# Nanobody design against ribosomal protein uS8

The target is uS8 from Holosporaceae, a protein of the small ribosomal subunit.

Target sequence: MNDIVSDTLARIRNAYLVGKEVVVVQKSKFVKSILEVMKSEGFIADIEESDRSMNVTLKYDIKGVPVIRGMKRISKSSRRFYVQSKDLKNMRRKRFALSVISTPNGVLSDIKAYAQGVGGELVCEVY

The site combines a helix (Arg13, Asn14, Tyr16, Leu17, Val18), loop residues (Gly19 to Glu21, Tyr60, Lys63 to Pro66, Ile68) and strand residues (Arg69, Gly70, Tyr127).

Starting nanobody: DVQLVESGGGLVQPGGSLRLSCAASESISSFFFMAWYRQGPGEQRELVAVIFSDGIIIYADSVKGRFTISRDNAKNMVYLLMSNLRPEDTAVYYCNRSARSPWGQGTQVTVSS

Predicted starting complex, target first:
């Protein structure tokens, strides 16, 4: 069974590879929550839902270079990876990357999860 | 703006090998990806191989098992090792870090007996 988060990241990679403005990904509440964190952090421009899919508007700088420098799927169904709130302290400073955490309070950035005192599943990193 | 210079092309016999090089004017360690494309006579440019910043590598089906993309961040170089070359691999080969960035002159690869 394919990992819908990994599939979404792969579709975004392929879209950047060919210079697309908008990429279509599978509709999922979990995926949308991840993408919303990425949007709030400035890695993508917009998310628009339709019946069975979501249109993700990608971001490029003025030179046409993708704003995203990398994306890494961390926790997978075959190998889960969890972090405690204390592990998130200074994580952004150490890694220079957004960590996307699935917590009891929803899908949050590393900074917001730390501020709320919650840990969870480390879904992916974006830089 | 980064400049990318392709080299290493030439005339080879079918079954032969070549190594193409792509020299970057800046550090490539922060690029999301580096990719090789090719354009045959009268054809549209097509993706050949890509290496992403997290190490994911993708090849076009037509070159799987014959071509190998690699990079050397210390030297700001990306390579395409081409083995078991066929006449249909004849093309101008380009490297790029974005499909929206300007294309270089490329390097001609000609596979002919």
């Amino acid at each position: 069974m394919n990992d819908i988060v990994s599939d979404t990241l792969a579709r975004i990679r392929n879209a950047y590879l060919v210079g697309k403005e908008v990429v279509v990904v599978q509709k999922s509440k979990f995926v949308k929550s991840i993408l919303e964190v990425m949007k709030s952090e400035g890695f993508i421009a917009d998310i628009e839902e339709s019946d069975r899919s979501m249109n993700v508007t990608l971001k490029y700088d003025i030179k046409g270079v993708p704003v995203i420098r990398g994306m890494k799927r961390i926790s997978k169904s075959s190998r889960r990876f969890y972090v405690q709130s204390k592990d998130l302290k200074n994580m952004r400073r150490k890694r220079f990357a957004l960590s996307v955490i699935s917590t009891p309070n929803g899908v949050l950035s590393d900074i917001k999860a730390y501020a709320q005192g919650v840990g969870g599943e480390l879904v992916c990193e974006v830089y | 703006d980064v400049q990318l210079v392709e080299s290493g092309g030439g005339l080879v016999q079918p079954g032969g090998s070549l190594r193409l090089s792509c020299a970057a004017s800046e550090s490539i360690s922060s690029f999301f990806f580096m990719a090789w494309y090719r354009q045959g006579p009268g054809e549209q440019r097509e993706l050949v191989a890509v290496i992403f910043s997290d190490g994911i590598i993708i090849y076009a089906d037509s070159v799987k098992g014959r071509f190998t993309i690699s990079r050397d961040n210390a030297k700001n170089m990306v390579y395409l090792l081409m083995s078991n070359l066929r006449p249909e691999d004849t093309a101008v080969y380009y490297c790029n870090r974005s499909a929206r960035s300007p294309w270089g002159q490329g390097t001609q690869v000609t596979v002919s007996s």

Numbering is sequential along each chain, without an antibody scheme. All structures and binding effects here are computed, not measured. Each mutant is built on the best design so far, called the reference, and compared with it. Replacements are always in the binder, and the residues they contact are the target's.

## The CDR loops at the helix and the Lys63 loop

Mutant 1 is F32L+A99P. In CDR1, Phe32 lies against target Tyr16, Pro66, Ile68, Arg69 and Gly70; in CDR3, Ala99 rests on Val18. The predicted outcome is a gain of affinity. Leu32 keeps these partners except Gly70, Pro99 extends to Leu17 and Gly19, and binder Ser101 gains a hydrogen bond to the Lys63 backbone. Proline may stiffen CDR3 while covering more nonpolar surface, though either replacement could be responsible. This mutant becomes the reference.

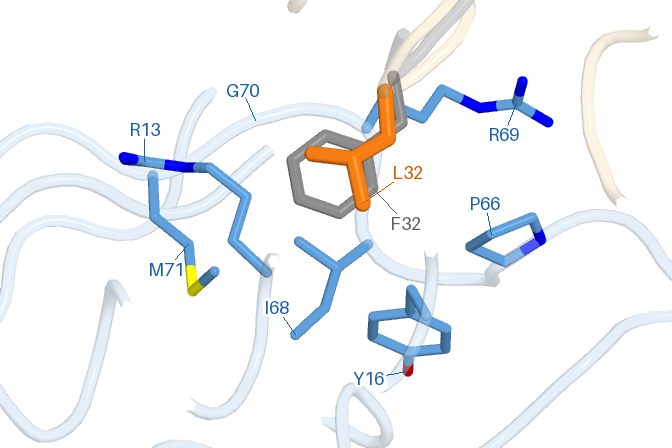
F32L among target Tyr16, Pro66, Ile68, Arg69 and Gly70, with the old side chain gray, the new one orange and the target's residues blue. Here and below, any dashes link polar atoms that lie close in one sampled model; the discussion ignores those that don't recur across predictions.

Mutant 2 is R100T+S101D, both in CDR3. Arg100 hydrogen-bonds to the target's Gly19 backbone and lies along Gly19, Tyr60 and Gly64, while Ser101 bonds to the Lys63 backbone. This binder is probably much weaker than the reference. Thr100 makes only a hydrogen bond to the Gly64 backbone, and Asp101 grazes Lys63 and Val65. Threonine may be too short to cover the surface around Tyr60.

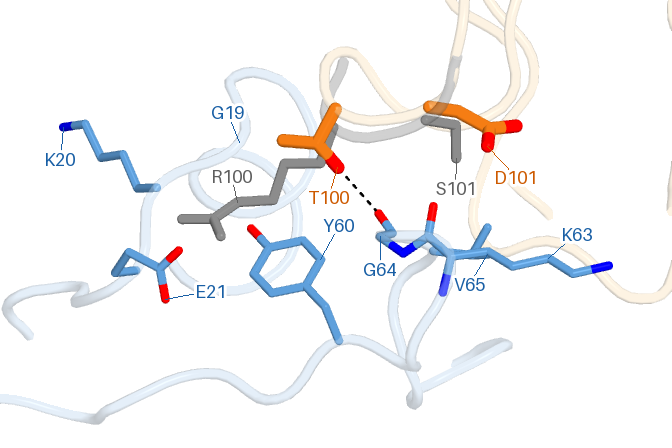
R100T+S101D beside target Gly19, Tyr60, Lys63, Gly64 and Val65.

Mutant 3 is I56S+S101A. Ile56 in CDR2 only brushes target Arg13, and Ser101 has its bond to the Lys63 backbone. The computed affinity exceeds that of the reference. Ser56 now hydrogen-bonds to Arg13, which loses its salt bridge with binder Asp54, and Ala101 sits lightly by Lys63, Gly64 and Val65. A small hydroxyl plausibly suits the charged arginine better than a hydrocarbon does, and the bond from position 101 appears dispensable. Both replacements join the reference.

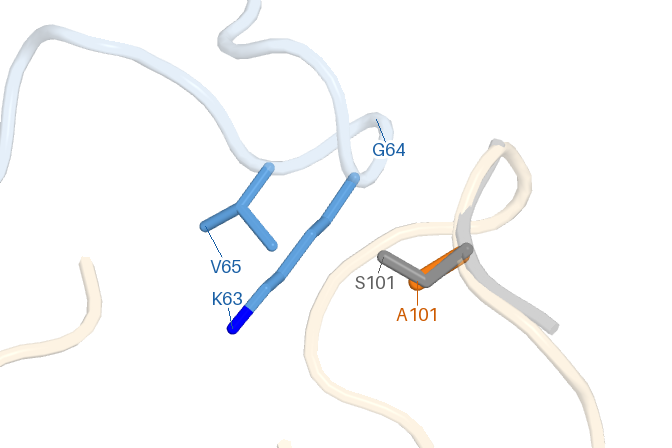
S101A next to target Lys63, Gly64 and Val65.

Mutant 4 is L32Y+F52L. Leu32 contacts target Tyr16, Pro66, Ile68 and Arg69, and Phe52 in CDR2 covers Arg13 and Leu17. The binder is expected to attach about as firmly as before. Tyr32 gives up Pro66 but reaches Arg13, Gly70 and Met71, and Leu52 keeps only Arg13. Binder Leu47 and Ile58 settle against Leu17 and Arg13, respectively. Gains and losses may cancel, and the reference stays.

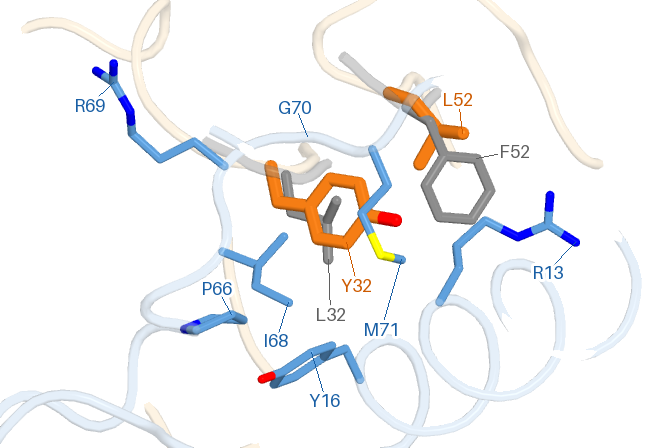
L32Y+F52L with target Arg13, Tyr16, Pro66, Ile68, Arg69, Gly70 and Met71.

## The edges of the site and the target's backbone

Mutant 5 is S30Y+A101Y. Both old residues are peripheral, Ser30 of CDR1 near target Arg69 and Ala101 near Lys63 to Val65. In the model, the pair seems to diminish affinity. Tyr30 still hardly reaches Arg69. Tyr101 lies against Lys63 and Val65, and binder Leu47 meets Leu17, but binder Phe31 loses Val65 and Leu32 loses Ile68. Added bulk at the edge may push CDR1 out of place.

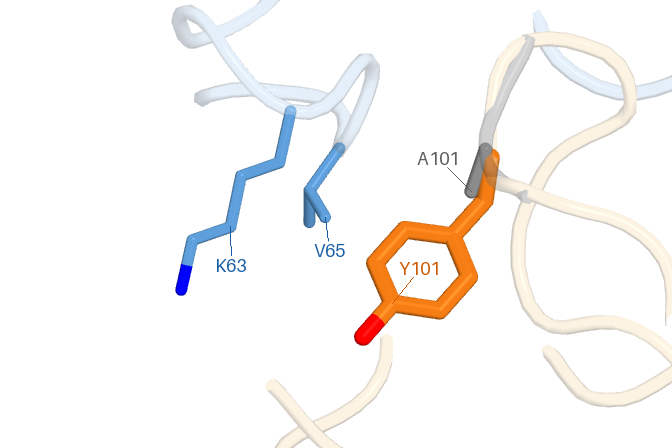
A101Y beside target Lys63 and Val65.

Mutant 6 is S53I+S98V. Ser53 in CDR2 hydrogen-bonds to the backbone of target Arg69, and Ser98 in CDR3 to that of Gly64. Predicted binding is far worse than that of the reference. No reliable bound arrangement emerges, so new contacts cannot be described. Branched hydrocarbons lack serine's hydroxyl and may crowd these close approaches to the backbone.

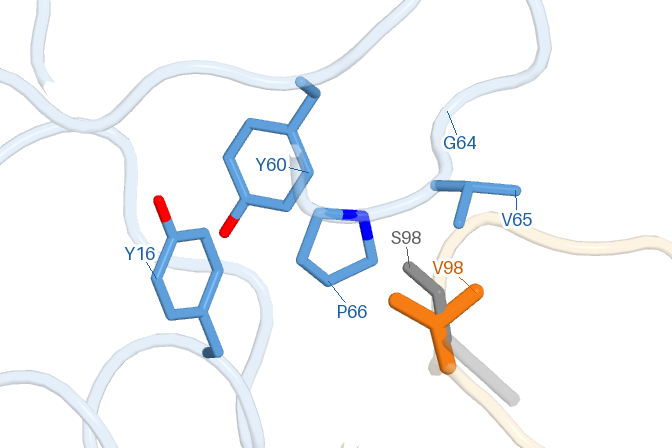
S98V among target Tyr16, Tyr60, Gly64, Val65 and Pro66.

Mutant 7 is L32Y+A101G. Leu32 sits against target Tyr16, Pro66, Ile68 and Arg69, and Ala101 skims Lys63 to Val65. The predicted outcome is a large loss of affinity. Tyr32 picks up Arg13 and Gly70 but leaves Tyr16 and Pro66, Gly101 stays marginal, and binder Phe31 loses Val65. Since mutant 4 tolerates Tyr32, the cause may be glycine loosening CDR3, or tyrosine fitting differently when Phe52 is present.

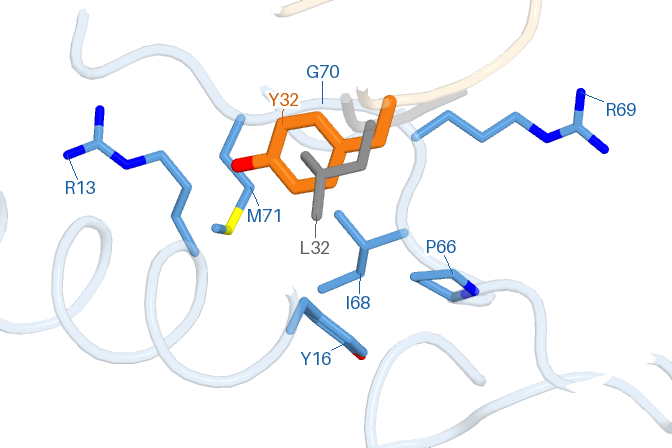
L32Y with target Arg13, Tyr16, Pro66, Ile68, Arg69 and Gly70.

## Around target Leu17, Tyr16 and Tyr60

Mutant 8 is V50Y+R100H. Val50 in CDR2 touches target Leu17, and Arg100 spans Gly19, Tyr60 and Gly64. This is probably a far weaker binder than the reference. The model cannot place it with confidence. Tyrosine may be too large for the space beside Leu17, and histidine's rigid ring may not follow arginine's path.

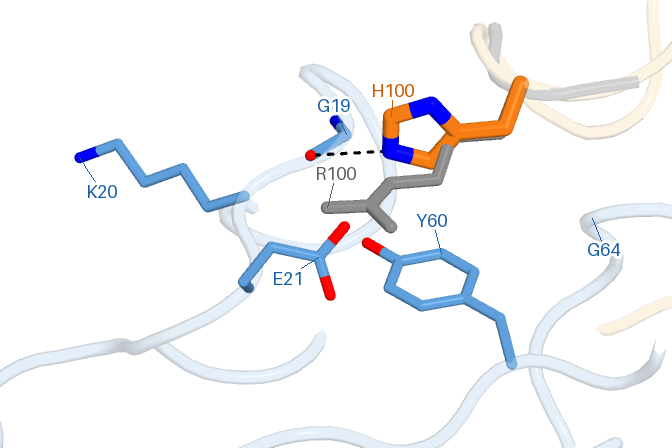
R100H near target Gly19, Glu21, Tyr60 and Gly64.

Mutant 9 is F33G+I58N. Phe33 in CDR1 leans on target Tyr16 and Leu17, while Ile58 in CDR2 lightly touches Arg13, Asn14 and Leu17. The computed affinity roughly equals that of the reference. Gly33 keeps only a faint contact with Leu17, but Asn58 hydrogen-bonds to Asn14. Binder Leu32 also reaches Arg13 and Leu17, and binder Leu47 reaches Val18. These contacts may make up for the missing ring. Neither replacement is kept.

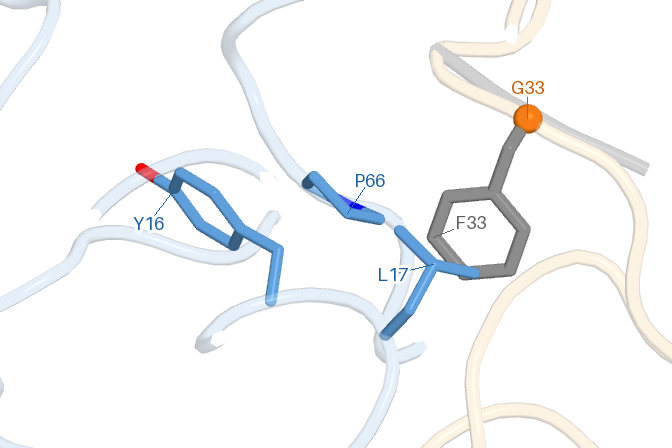
F33G beside target Tyr16, Leu17 and Pro66.

Mutant 10 is L32R+P99N. Leu32 occupies the patch formed by target Tyr16, Pro66, Ile68 and Arg69, and Pro99 rests on Leu17 and Val18. The binder is expected to attach much less firmly. Its position on the target is uncertain. Both replacements bring polar groups to largely nonpolar surface, and Arg32 would add positive charge near target Arg69.

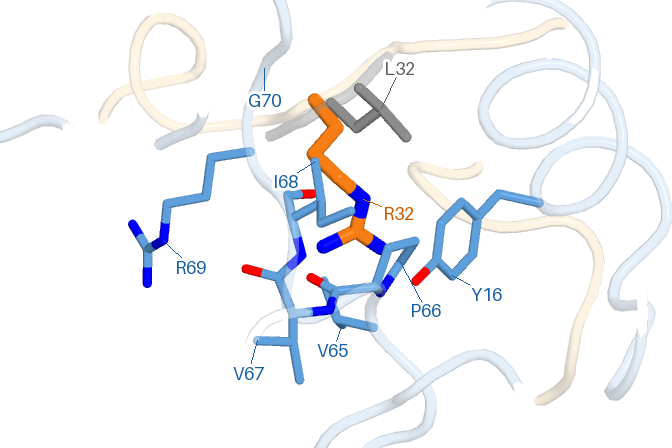
L32R, overlaid on the reference's pose, among target Tyr16, Pro66, Ile68 and Arg69.

Mutant 11 is S30D+R100L. Ser30 is at the fringe of target Arg69; Arg100 bonds to the Gly19 backbone and lies along Gly19, Tyr60 and Gly64. The pair seems to leave predicted affinity intact. Asp30 remains marginal, and Leu100 loses the hydrogen bond but covers the same residues. This suggests that arginine's hydrocarbon stem supplies much of its value here. The reference is unchanged.

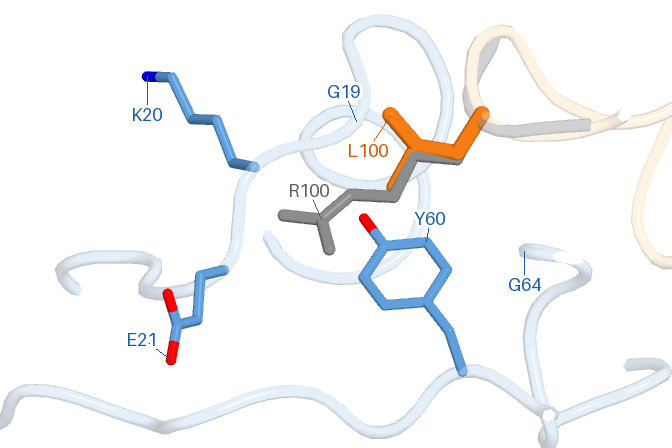
R100L with target Gly19, Glu21, Tyr60 and Gly64.

Mutant 12 is L32R+R100D. Leu32 contacts target Tyr16, Pro66, Ile68 and Arg69, and Arg100 contacts Gly19, Tyr60 and Gly64. Modelled binding is far worse than that of the reference. No dependable complex is found. Arg32 is shared with mutant 10 and is therefore suspect, but Asp100 also offers little nonpolar surface and would place negative charge near target Glu21.

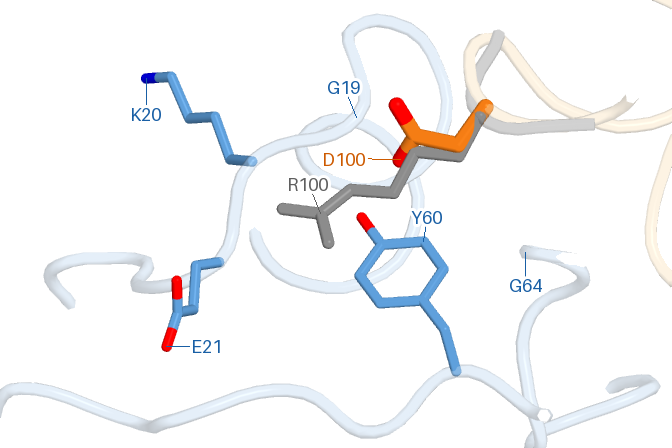
R100D, overlaid on the reference's pose, near target Gly19, Glu21, Tyr60 and Gly64.

## CDR1 and CDR2 around target Arg13 and Arg69

Mutant 13 is F33M+S56I. Phe33 lies on target Tyr16 and Leu17, and Ser56 hydrogen-bonds to Arg13. The predicted outcome is a large loss of affinity. Met33 retains both partners, whereas Ile56 only grazes Arg13. The salt bridge from binder Asp54 to Arg13 returns, and binder Leu47 meets Leu17. Together with mutant 3, this points to the Ser56 bond as useful, although methionine may share the blame.

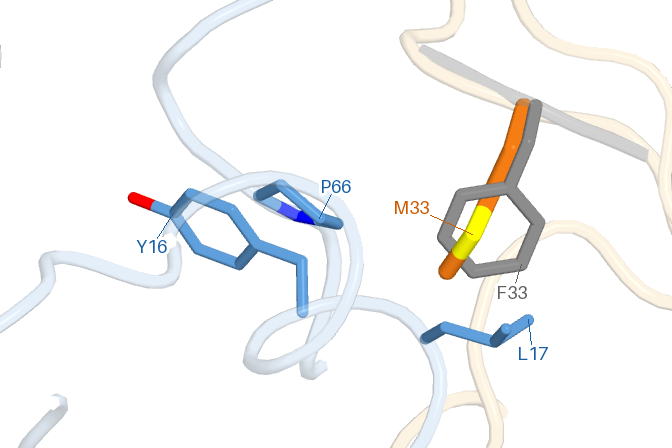
F33M beside target Tyr16, Leu17 and Pro66.

Mutant 14 is F31L+S56T. Phe31 in CDR1 rests on target Val65, and Ser56 bonds to Arg13. This binder is probably weaker than the reference. Leu31 only skims Val65 and Arg69, and Thr56 makes no hydrogen bond despite its hydroxyl. Leucine may lack the ring's reach, and threonine's methyl may turn the hydroxyl away from Arg13.

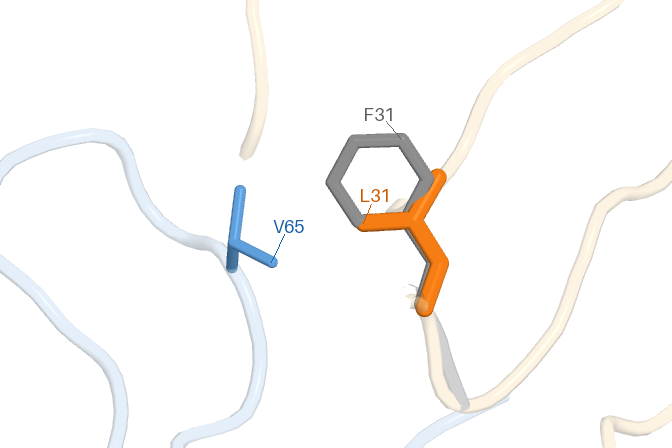
F31L next to target Val65.

Mutant 15 is S53P+P102V. Ser53 bonds to the backbone of target Arg69, and Pro102 in CDR3 sits at the margin of Lys63. The computed affinity trails that of the reference by a wide margin. As in mutant 6, which also replaces Ser53, the model finds no trustworthy placement. Proline cannot donate a hydrogen bond and may distort CDR2, while Val102 may alter the shape of CDR3.

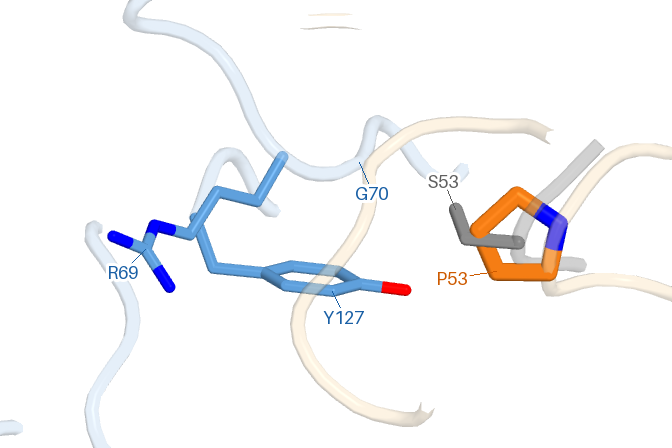
S53P, overlaid on the reference's pose, near target Arg69, Gly70 and Tyr127.

## The binder's side chains along the helix and adjoining loop

Mutant 16 is F33P+F52L. Phe33 covers target Tyr16 and Leu17, and Phe52 covers Arg13 and Leu17. The binder is expected to attach much less firmly. Leu52 keeps both partners, but Pro33 leaves the helix and just brushes Arg69. Binder Ser53 gains a hydrogen bond to Tyr127, while binder Phe31 loses Val65 and Leu32 loses Tyr16 and Ile68. Since mutant 9 tolerates glycine at 33, proline bending CDR1 is a likelier cause than loss of the ring alone.

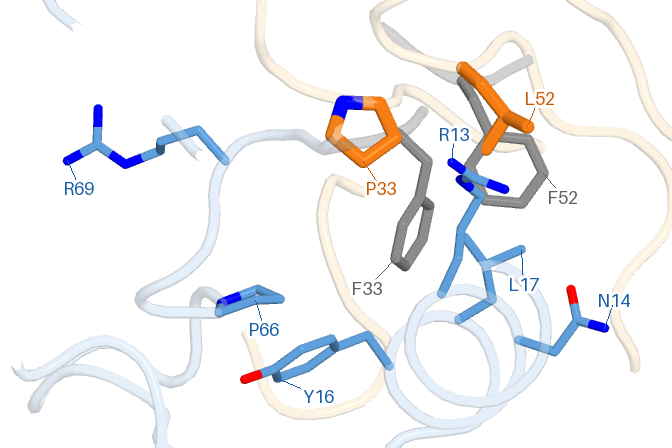
F33P+F52L with target Arg13, Tyr16, Leu17, Pro66 and Arg69.

Mutant 17 is F52L+R100L. Phe52 lies against target Arg13 and Leu17, and Arg100 against Gly19, Tyr60 and Gly64. In the model, the pair seems to diminish affinity. Leu52 loses Leu17 and Leu100 loses the bond to the Gly19 backbone, although binder Leu32 gains Gly70 and binder Leu47 gains Leu17. Each replacement is tolerated in another pairing (mutants 4 and 11), so small costs may add up here or be offset there.

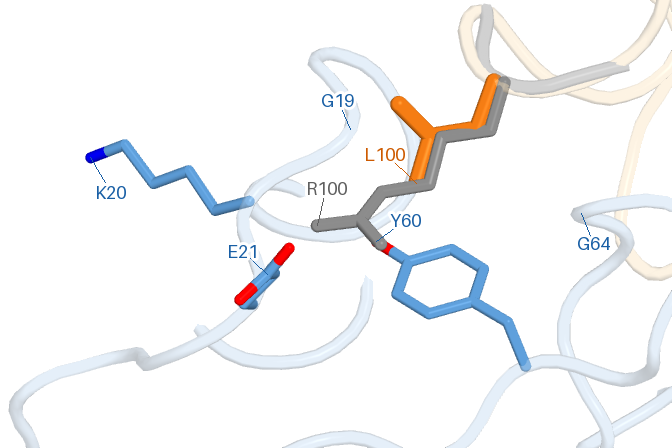
R100L beside target Gly19, Glu21, Tyr60 and Gly64.

## What the target wants from a binder

The best design is mutant 3, which carries F32L+I56S+A99P+S101A relative to the start. It is predicted to bind far better than the starting nanobody, and its interface is modelled with confidence.

Final sequence: DVQLVESGGGLVQPGGSLRLSCAASESISSFLFMAWYRQGPGEQRELVAVIFSDGSIIYADSVKGRFTISRDNAKNMVYLLMSNLRPEDTAVYYCNRSPRAPWGQGTQVTVSS

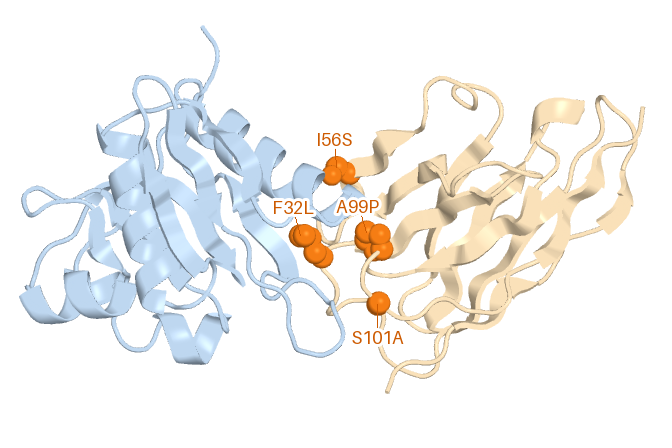
The final complex, with the target pale blue, the binder pale orange and the side chains that differ from the start as orange spheres.

Because replacements come in pairs, the role of any one position is an inference. The predictions favor nonpolar cover for the target's helix and the nearby Val65, Pro66 and Ile68. The binder supplies it with Phe31 on Val65, Leu32 between Tyr16 and Ile68, Val50 and Phe52 on Leu17, and Pro99 on Leu17 and Val18. Phe33 adds to this cover, though it can go when other contacts compensate. Position 100 suits a side chain with enough hydrocarbon to lie along Tyr60, preferably arginine, which also bonds to the Gly19 backbone.

They also favor small hydrogen-bonding residues in the binder: Ser53 at the Arg69 backbone, Ser98 at the Gly64 backbone and Ser56 at the Arg13 side chain. Binder Tyr37, which bonds to the Leu17 backbone, Arg97 on Val65 and Asp1 paired with Lys63 complete the interface but are untested. Alanine is the favored residue at 101.

The predictions argue against arginine at 32, proline at 33 or 53, branched side chains in place of the three serines, and short polar residues at 99 or 100. Tyrosine at 50 or 101 and glycine at 101 also appear only in mutants predicted to bind more weakly. Added contacts at the edge of the site do not seem to pay when CDR1 loses its hold on the nonpolar patch.